# Mutational analysis of a minibinder against a putative Pyrobaculum iron-sulfur protein

The target is a putative iron-sulfur protein from Pyrobaculum.

Target sequence: MYRVEVLWHRCRGCPHCEEATPLFKVVETSQGPKAVVRGAKAAVVGSEELYEVLKAQNRCPSGGIVIKPLRPWIIEP

Starting minibinder sequence: SNFSPEQERRIAAAMAALDDMSLEDLKKLLRRLAEKGLLSESVVERMLSRLTSREELADAILYVVAKSGSEAMMDAVIDFYREIQNQ

The predicted pose of the binder on its target:
Amino acid sequence: MYRVEVLWHRCRGCPHCEEATPLFKVVETSQGPKAVVRGAKAAVVGSEELYEVLKAQNRCPSGGIVIKPLRPWIIEP
Amino acid sequence: SNFSPEQERRIAAAMAALDDMSLEDLKKLLRRLAEKGLLSESVVERMLSRLTSREELADAILYVVAKSGSEAMMDAVIDFYREIQNQ
């Protein structure tokens, strides 16, 4: 599993991420147009969705999409 | 994806809540989840003993919540956050 976040301070509202995958949309906000992932600033995705998120990340000109693994092995027995 | 639209909304709300909690609030949340029977005491004790930063603990709680797919666990996080905002 992965945490995916859109950094709105970097996001310019470009259409590239929503063109790459339906996981992202550009929406109007109080700060102007911003990308969302699954309707929010952040979401959890599985490994089956990682390729689609990487496509969107690679298309973002401002580095506004961050991906972080959520498998903290330290909590497993 | 393995989540319903309603689960996705709850996960997003839980993420926002966890991101706004202090380290001490995250520890209290973990103990609350154990008290509610939503996590085992042994899992909570391992998390508390092994994870010392706010970010590590928040990420570990998010992992457990998302992996469970449990709306009860998602709602417990959201409800706890609402509770501490009213204090």

All structures and binding changes described here are computed predictions, not measurements.

Design 1. The starting binder is the first parent, the best design so far against which a new one is compared. Its phenylalanine 3 is mutated to tyrosine and leucine 62 to phenylalanine. Phe3 grazes target Arg38 and Val44, while Leu62, in helix 4, rests against target Val44 and Leu70. Predicted binding is much weaker, and no reliable bound structure emerges. An aromatic ring may be too bulky at position 62, although the two mutations are not separated.

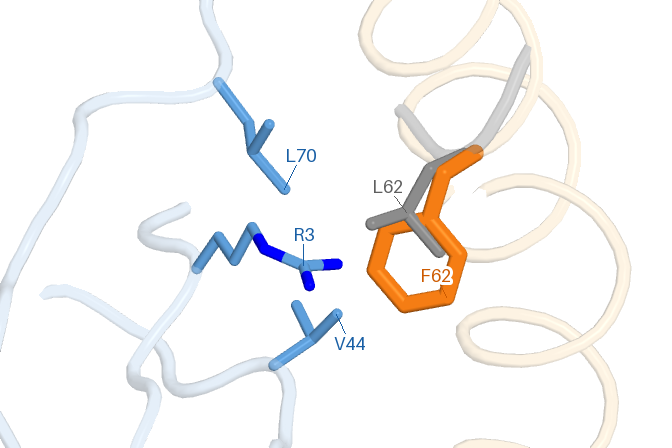
Leucine 62 to phenylalanine, overlaid on the parent pose near target Arg3, Val44 and Leu70, with the old side chain gray, the new one orange and target residues blue. Throughout, dashed lines are the polar contacts of just the one model drawn; the text follows the consensus of the predictions, so the two can differ.

Design 2. Binder aspartate 59, in helix 4, is mutated to glutamate. Asp59 forms a salt bridge with target Lys68 and also contacts target Leu70. Predicted affinity falls, and the parent is kept. Glu59 lies instead against target Tyr2 and Ser47, hydrogen bonding to the latter's backbone. Because the charge is unchanged, the shorter reach of aspartate probably matters at the original site.

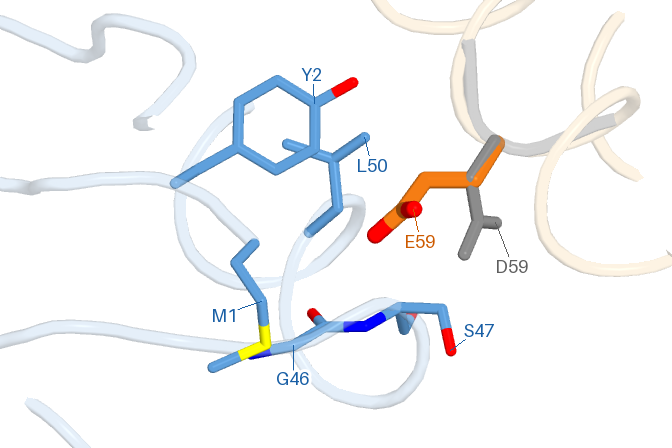
Aspartate 59 to glutamate, with the parent overlaid on the new pose, near target Met1, Tyr2 and Ser47.

Design 3. The binder mutations are asparagine 2 to arginine, arginine 50 to asparagine and alanine 66 to isoleucine. Asn2 brushes target Glu48, and Ala66 sits against target Met1 and Val44. Arg50, in helix 3, lies along target Ile74 and hydrogen bonds to the target backbone at Ile74 and Glu76. The design is predicted to bind worse and is set aside. Its placement is uncertain, but asparagine may be too short to reach that backbone, or isoleucine may crowd a space suited to alanine.

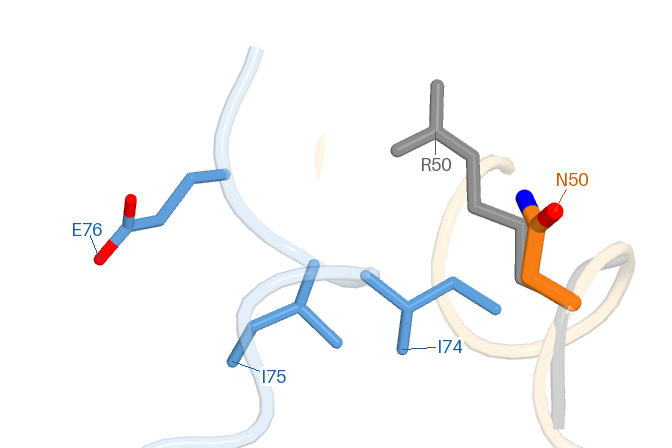
Arginine 50 to asparagine, overlaid on the parent pose near target Ile74, Ile75 and Glu76.

Design 4. Binder isoleucine 11 is mutated to tyrosine and arginine 50 to glutamate. Ile11, in helix 1, contacts target Val44, and Arg50 bonds to the backbone of target Ile74 and Glu76. This is expected to be a much weaker binder, and its position on the target is unresolved. Glutamate cannot donate hydrogen bonds as arginine does and may be repelled by target Glu76. A poor fit of Tyr11 could also contribute.

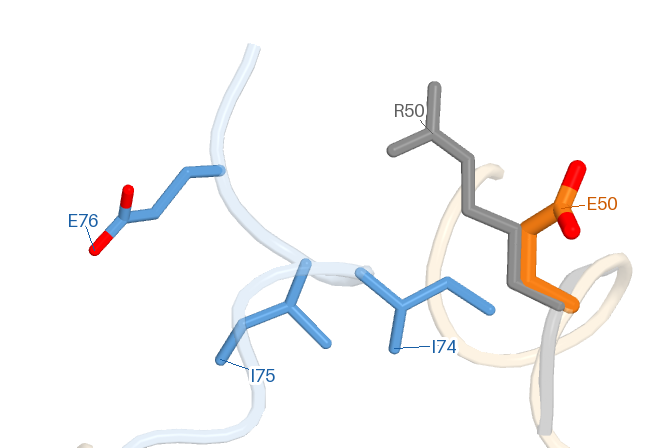
Arginine 50 to glutamate, overlaid on the parent pose near target Ile74, Ile75 and Glu76.

Design 5. Two binder loop residues change, serine 1 to lysine and leucine 51 to tryptophan. Ser1 makes marginal contact with target Arg38, Glu48 and Glu49, and Leu51 leans on target Ile74. The pair is predicted to be deleterious and is not kept. No dependable complex is available to explain this, though tryptophan may be too large for the space beside target Ile74.

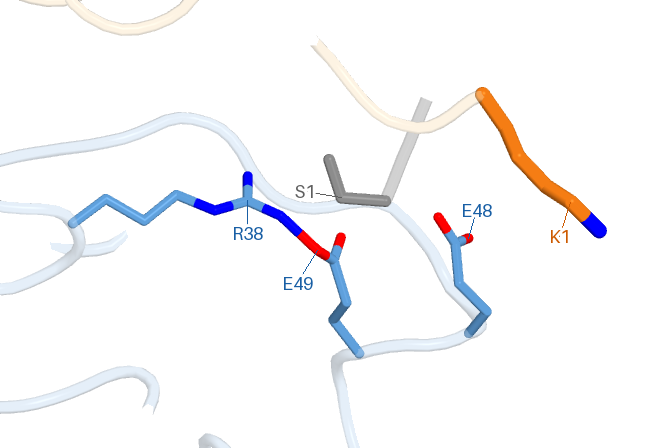
Serine 1 to lysine, overlaid on the parent pose near target Arg38, Glu48 and Glu49.

Design 6. The binder mutations are serine 1 to glutamate, methionine 15 to tryptophan and aspartate 59 to leucine. Ser1 skims target Arg38, Glu48 and Glu49, Met15 covers target Arg3, Ala42 and Ala43, and Asp59 pairs with target Lys68. Predicted affinity falls sharply, leaving no well-defined binding mode. Each mutation is a plausible cause: Leu59 cannot form the salt bridge, Trp15 adds bulk against a target strand, and Glu1 brings negative charge near two target glutamates.

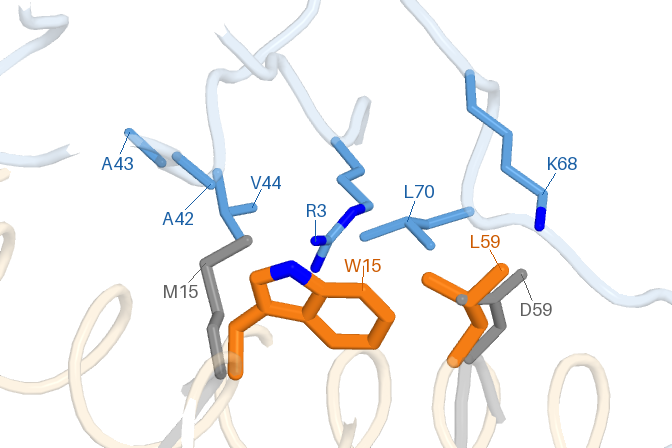
Aspartate 59 to leucine and methionine 15 to tryptophan, overlaid on the parent pose near target Arg3, Ala42, Ala43, Lys68 and Leu70.

Design 7. Binder glutamate 6, a helix 1 residue with no consistent target contact, is mutated to arginine. The mutation is predicted to be neutral, and the starting design remains the parent. Arg6 also finds no lasting partner on the target, which probably explains why the charge reversal is tolerated.

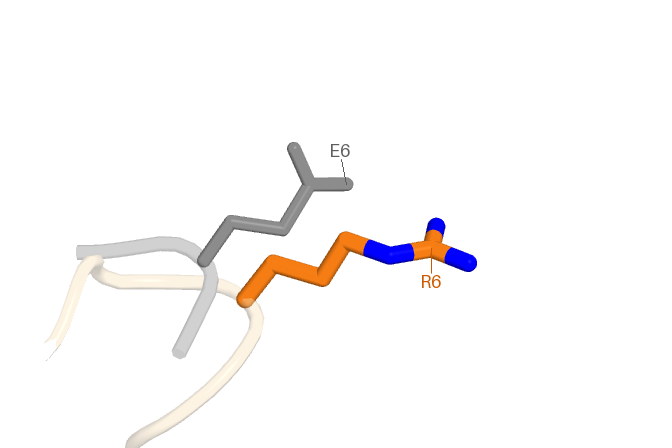
Glutamate 6 to arginine, with no target residue near enough to be drawn.

Design 8. Binder alanine 12 is mutated to valine and tyrosine 63 to arginine. Ala12 lightly touches target Ala40 and Ala42, whereas Tyr63, in helix 4, nestles among target Met1, Leu70, Pro72 and Ile75. Predicted binding is far weaker, and the binder cannot be placed with confidence. Replacing an aromatic ring with a charged group in this nonpolar patch is likely to be costly, but Val12 may share the responsibility.

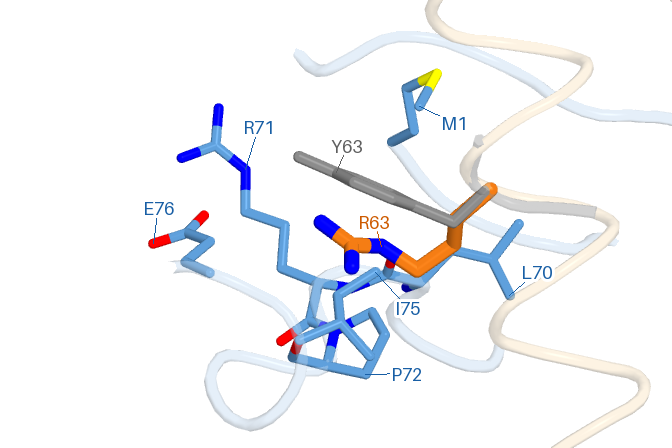
Tyrosine 63 to arginine, overlaid on the parent pose near target Met1, Leu70, Pro72 and Ile75.

Design 9. The binder mutations are glutamate 8 to glutamine, arginine 46 to lysine and methionine 47 to tyrosine. Glu8 forms a salt bridge with target Arg38. Arg46 hydrogen bonds to the backbone of target Ile75 and contacts target Pro77, and Met47 rests on target Ile75. Predicted affinity is about the same, so the parent stands. The binder shifts, with Gln8 still touching target Arg38 without the salt bridge and Tyr47 still on target Ile75. Lys46 has no regular contact, and binder Tyr63 loses touch with target Ile75. The lost interactions may be dispensable, or the shift may compensate for them.

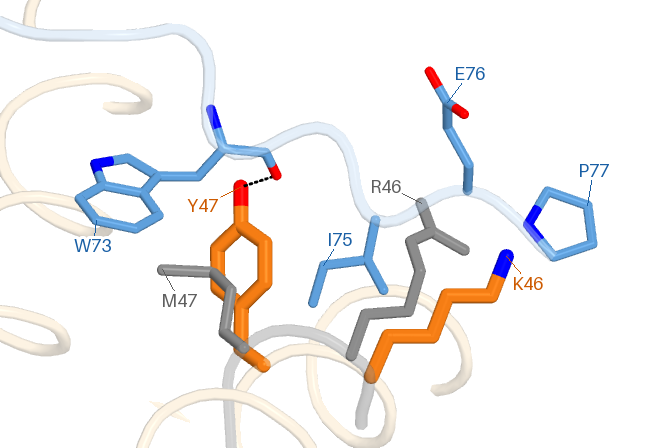
Arginine 46 to lysine and methionine 47 to tyrosine, near target Trp73, Ile75, Glu76 and Pro77.

Design 10. Binder leucine 62, which sits against target Val44 and Leu70, is mutated to methionine. The design is predicted to bind much worse and yields no trustworthy pose. Both residues are hydrophobic and similar in size, so the site appears to depend on the branched shape of leucine. This also suggests that Phe62 could have been enough to cause the loss in design 1.

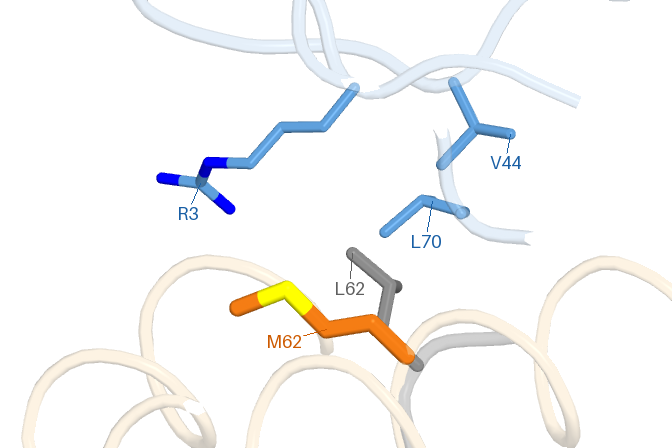
Leucine 62 to methionine, overlaid on the parent pose near target Arg3, Val44 and Leu70.

Design 11. Binder methionine 15 is mutated to isoleucine and lysine 27 to arginine. Met15, in helix 1, contacts target Arg3, Ala42 and Ala43, while Lys27, in helix 2, has no persistent target contact. Predicted binding is stronger, and this design becomes the parent. Ile15 keeps target Ala42 and Ala43 but leaves target Arg3, which now meets binder Leu62. Arg27 still does not engage the target. The likelier contributor is therefore Ile15, whose compact side chain may fit better against the two alanines, although it is not tested alone.

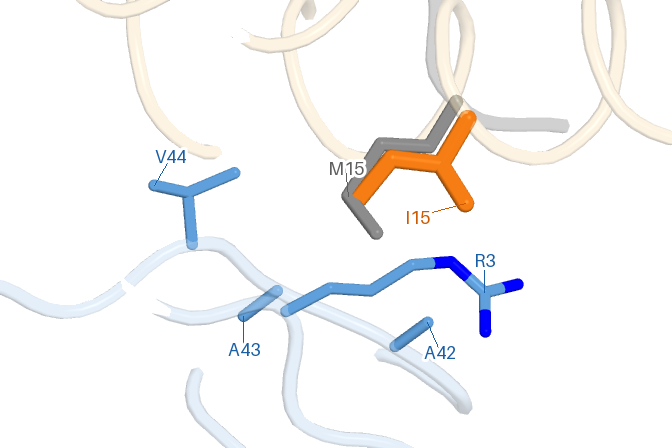
Methionine 15 to isoleucine, near target Arg3, Ala42, Ala43 and Val44.

Design 12. Binder alanine 17 is mutated to serine and arginine 50 to glutamate. In the new parent, Ala17 has no stable target contact and Arg50 only grazes target Ile74. Predicted affinity falls steeply, no clear pose is found, and neither mutation is kept. Glu50 also accompanies the large loss in design 4, which suggests that negative charge is unwelcome near target Glu76. Serine could additionally destabilize helix 1.

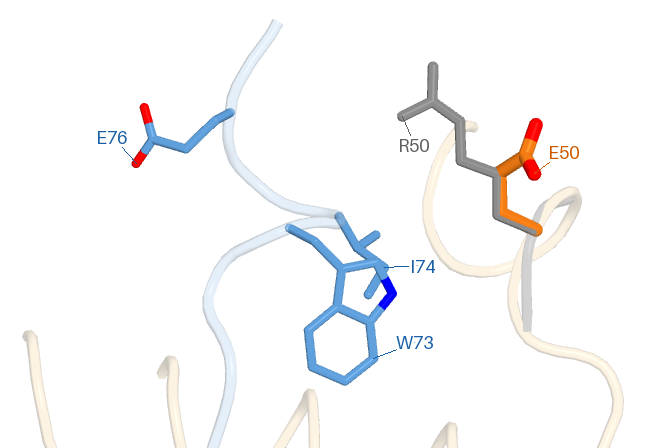
Arginine 50 to glutamate, overlaid on the parent pose near target Trp73, Ile74 and Glu76.

Design 13. Binder alanine 12 is mutated to valine and arginine 46 to methionine. Both make only slight contact in the parent, Ala12 with target Ala40 and Ala42, and Arg46 with target Ile74 and Ile75. The combination is predicted to be strongly deleterious and is dropped. Val12 now presses on target Ala40, Met46 just reaches target Ile74, and binder Ser1 loses a hydrogen bond to target Arg38. Valine, also present in design 8, may wedge helix 1 away from the target. Loss of positive charge at position 46 is another possibility, since the tolerated lysine of design 9 retains it.

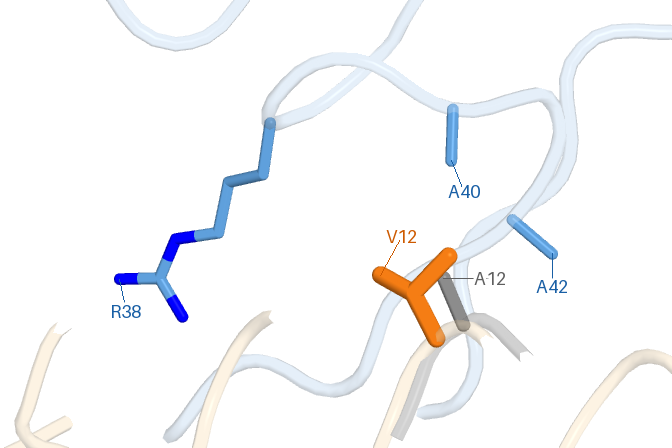
Alanine 12 to valine, near target Arg38, Ala40 and Ala42.

Design 14. The binder mutations are serine 42 to arginine, valine 43 to threonine and lysine 67 to glutamate. In helix 3, Ser42 has no regular target partner and Val43 brushes target Ile75. In helix 4, Lys67 hardly reaches target Met1. The design is expected to be a stronger binder, and all three mutations pass into the parent. Arg42 lies against target Glu76, Thr43 hydrogen bonds to that residue's backbone, and Glu67 settles against target Met1. Threonine supplies a hydroxyl that valine lacks, and arginine complements the target's negative charge. Both may help, but no single mutation can be credited.

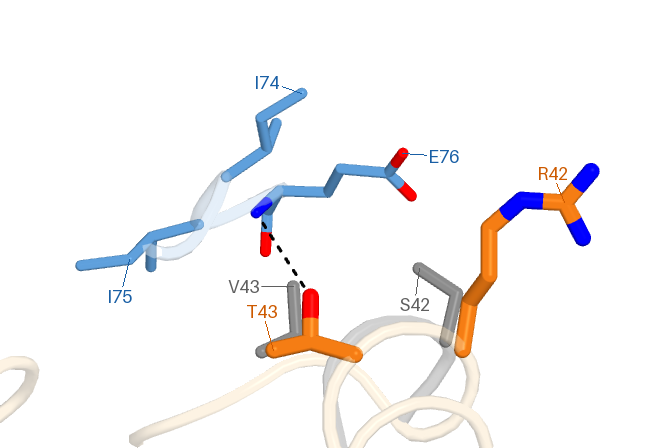
Valine 43 to threonine and serine 42 to arginine, near target Ile74, Ile75 and Glu76.

Design 15. Binder leucine 51, in the loop after helix 3, is mutated to alanine. In this parent Leu51 rests against target Trp73. Predicted affinity rises, and the mutation is carried forward. Ala51 itself only skims target Ile74, but binder Arg50 gains a hydrogen bond to the backbone of target Trp73. Binder Met47 also comes against target Ile74, and binder Phe3 against target Val44. Removing bulk probably lets the target's C-terminal segment sit closer to helix 3, consistent with the weaker predicted binding of design 5, which carries tryptophan here.

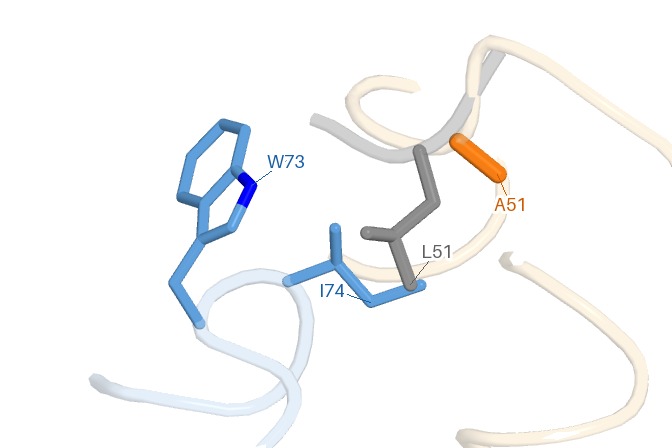
Leucine 51 to alanine, near target Trp73 and Ile74.

Design 16. Three mutations fall in binder helix 4: glutamate 56 to glycine, leucine 62 to alanine and glutamate 67 to aspartate. Glu56 contacts target Ile74, Leu62 contacts target Arg3, Val44 and Leu70, and Glu67 contacts target Met1. Predicted binding is much weaker, and the parent is retained. Asp67 still meets target Met1, but Gly56 and Ala62 keep only faint contact with target Ile74 and Leu70, respectively. Binder Phe3 loses target Val44, binder Ala60 loses target Pro72, and binder Ile15 trades target Ala42 for Val44. A cavity at position 62 is a likely cause, given that site's sensitivity to shape, and glycine may also weaken the helix.

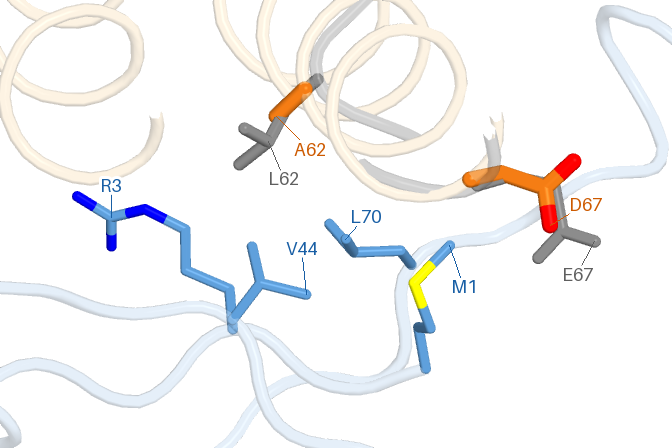
Leucine 62 to alanine and glutamate 67 to aspartate, near target Met1, Arg3, Val44 and Leu70.

The best design overall is design 15, which has a confidently modelled interface and is predicted to bind far better than the start. It carries methionine 15 to isoleucine, lysine 27 to arginine, serine 42 to arginine, valine 43 to threonine, leucine 51 to alanine and lysine 67 to glutamate.

Final sequence: SNFSPEQERRIAAAIAALDDMSLEDLRKLLRRLAEKGLLSERTVERMLSRATSREELADAILYVVAESGSEAMMDAVIDFYREIQNQ

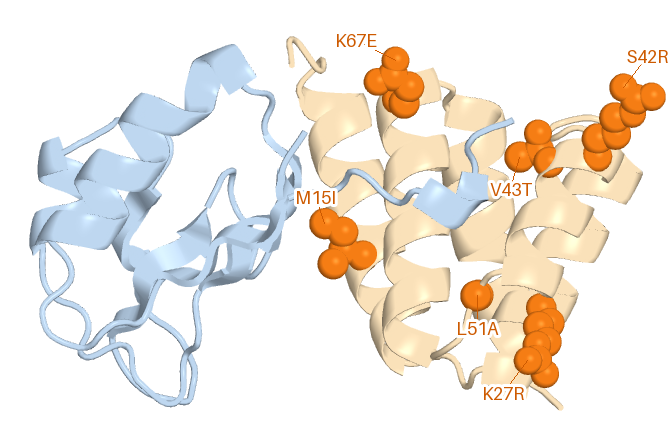
The whole final complex, with the target pale blue, the binder pale orange and side chains that differ from the start as orange spheres.

The predictions favor a closely fitted nonpolar center on binder helix 4, with Leu62 against target Arg3, Val44 and Leu70, aromatic Tyr63 among target Met1, Leu70, Pro72 and Ile75, and small Ala60 and Ala66 alongside. Binder Phe3, Ile11 and Ile15 extend this surface over the target strand from Ala42 to Val44. Around it, acidic binder residues meet basic target residues: Glu55 and Asp59 with Lys68, Asp19 with Arg3, and the apparently replaceable Glu8 with Arg38. Along target Trp73 to Pro77, the favored binder offers positively charged hydrogen bond donors at positions 46 and 50, a hydrophobic side chain at 47 and a small one at 51. Binder Arg42, Thr43 and Glu67 are favored as a group, though only Glu67 remains among the final design's main contacts.

Single mutations argue most directly against changing the shape of binder Leu62 or lengthening Asp59, even conservatively. With less certainty, because the mutations come in combinations, the predictions also disfavor glutamate or asparagine at binder position 50, arginine at 63, loss of charge at 46, and added bulk at 11, 12, 15, 51 or 66.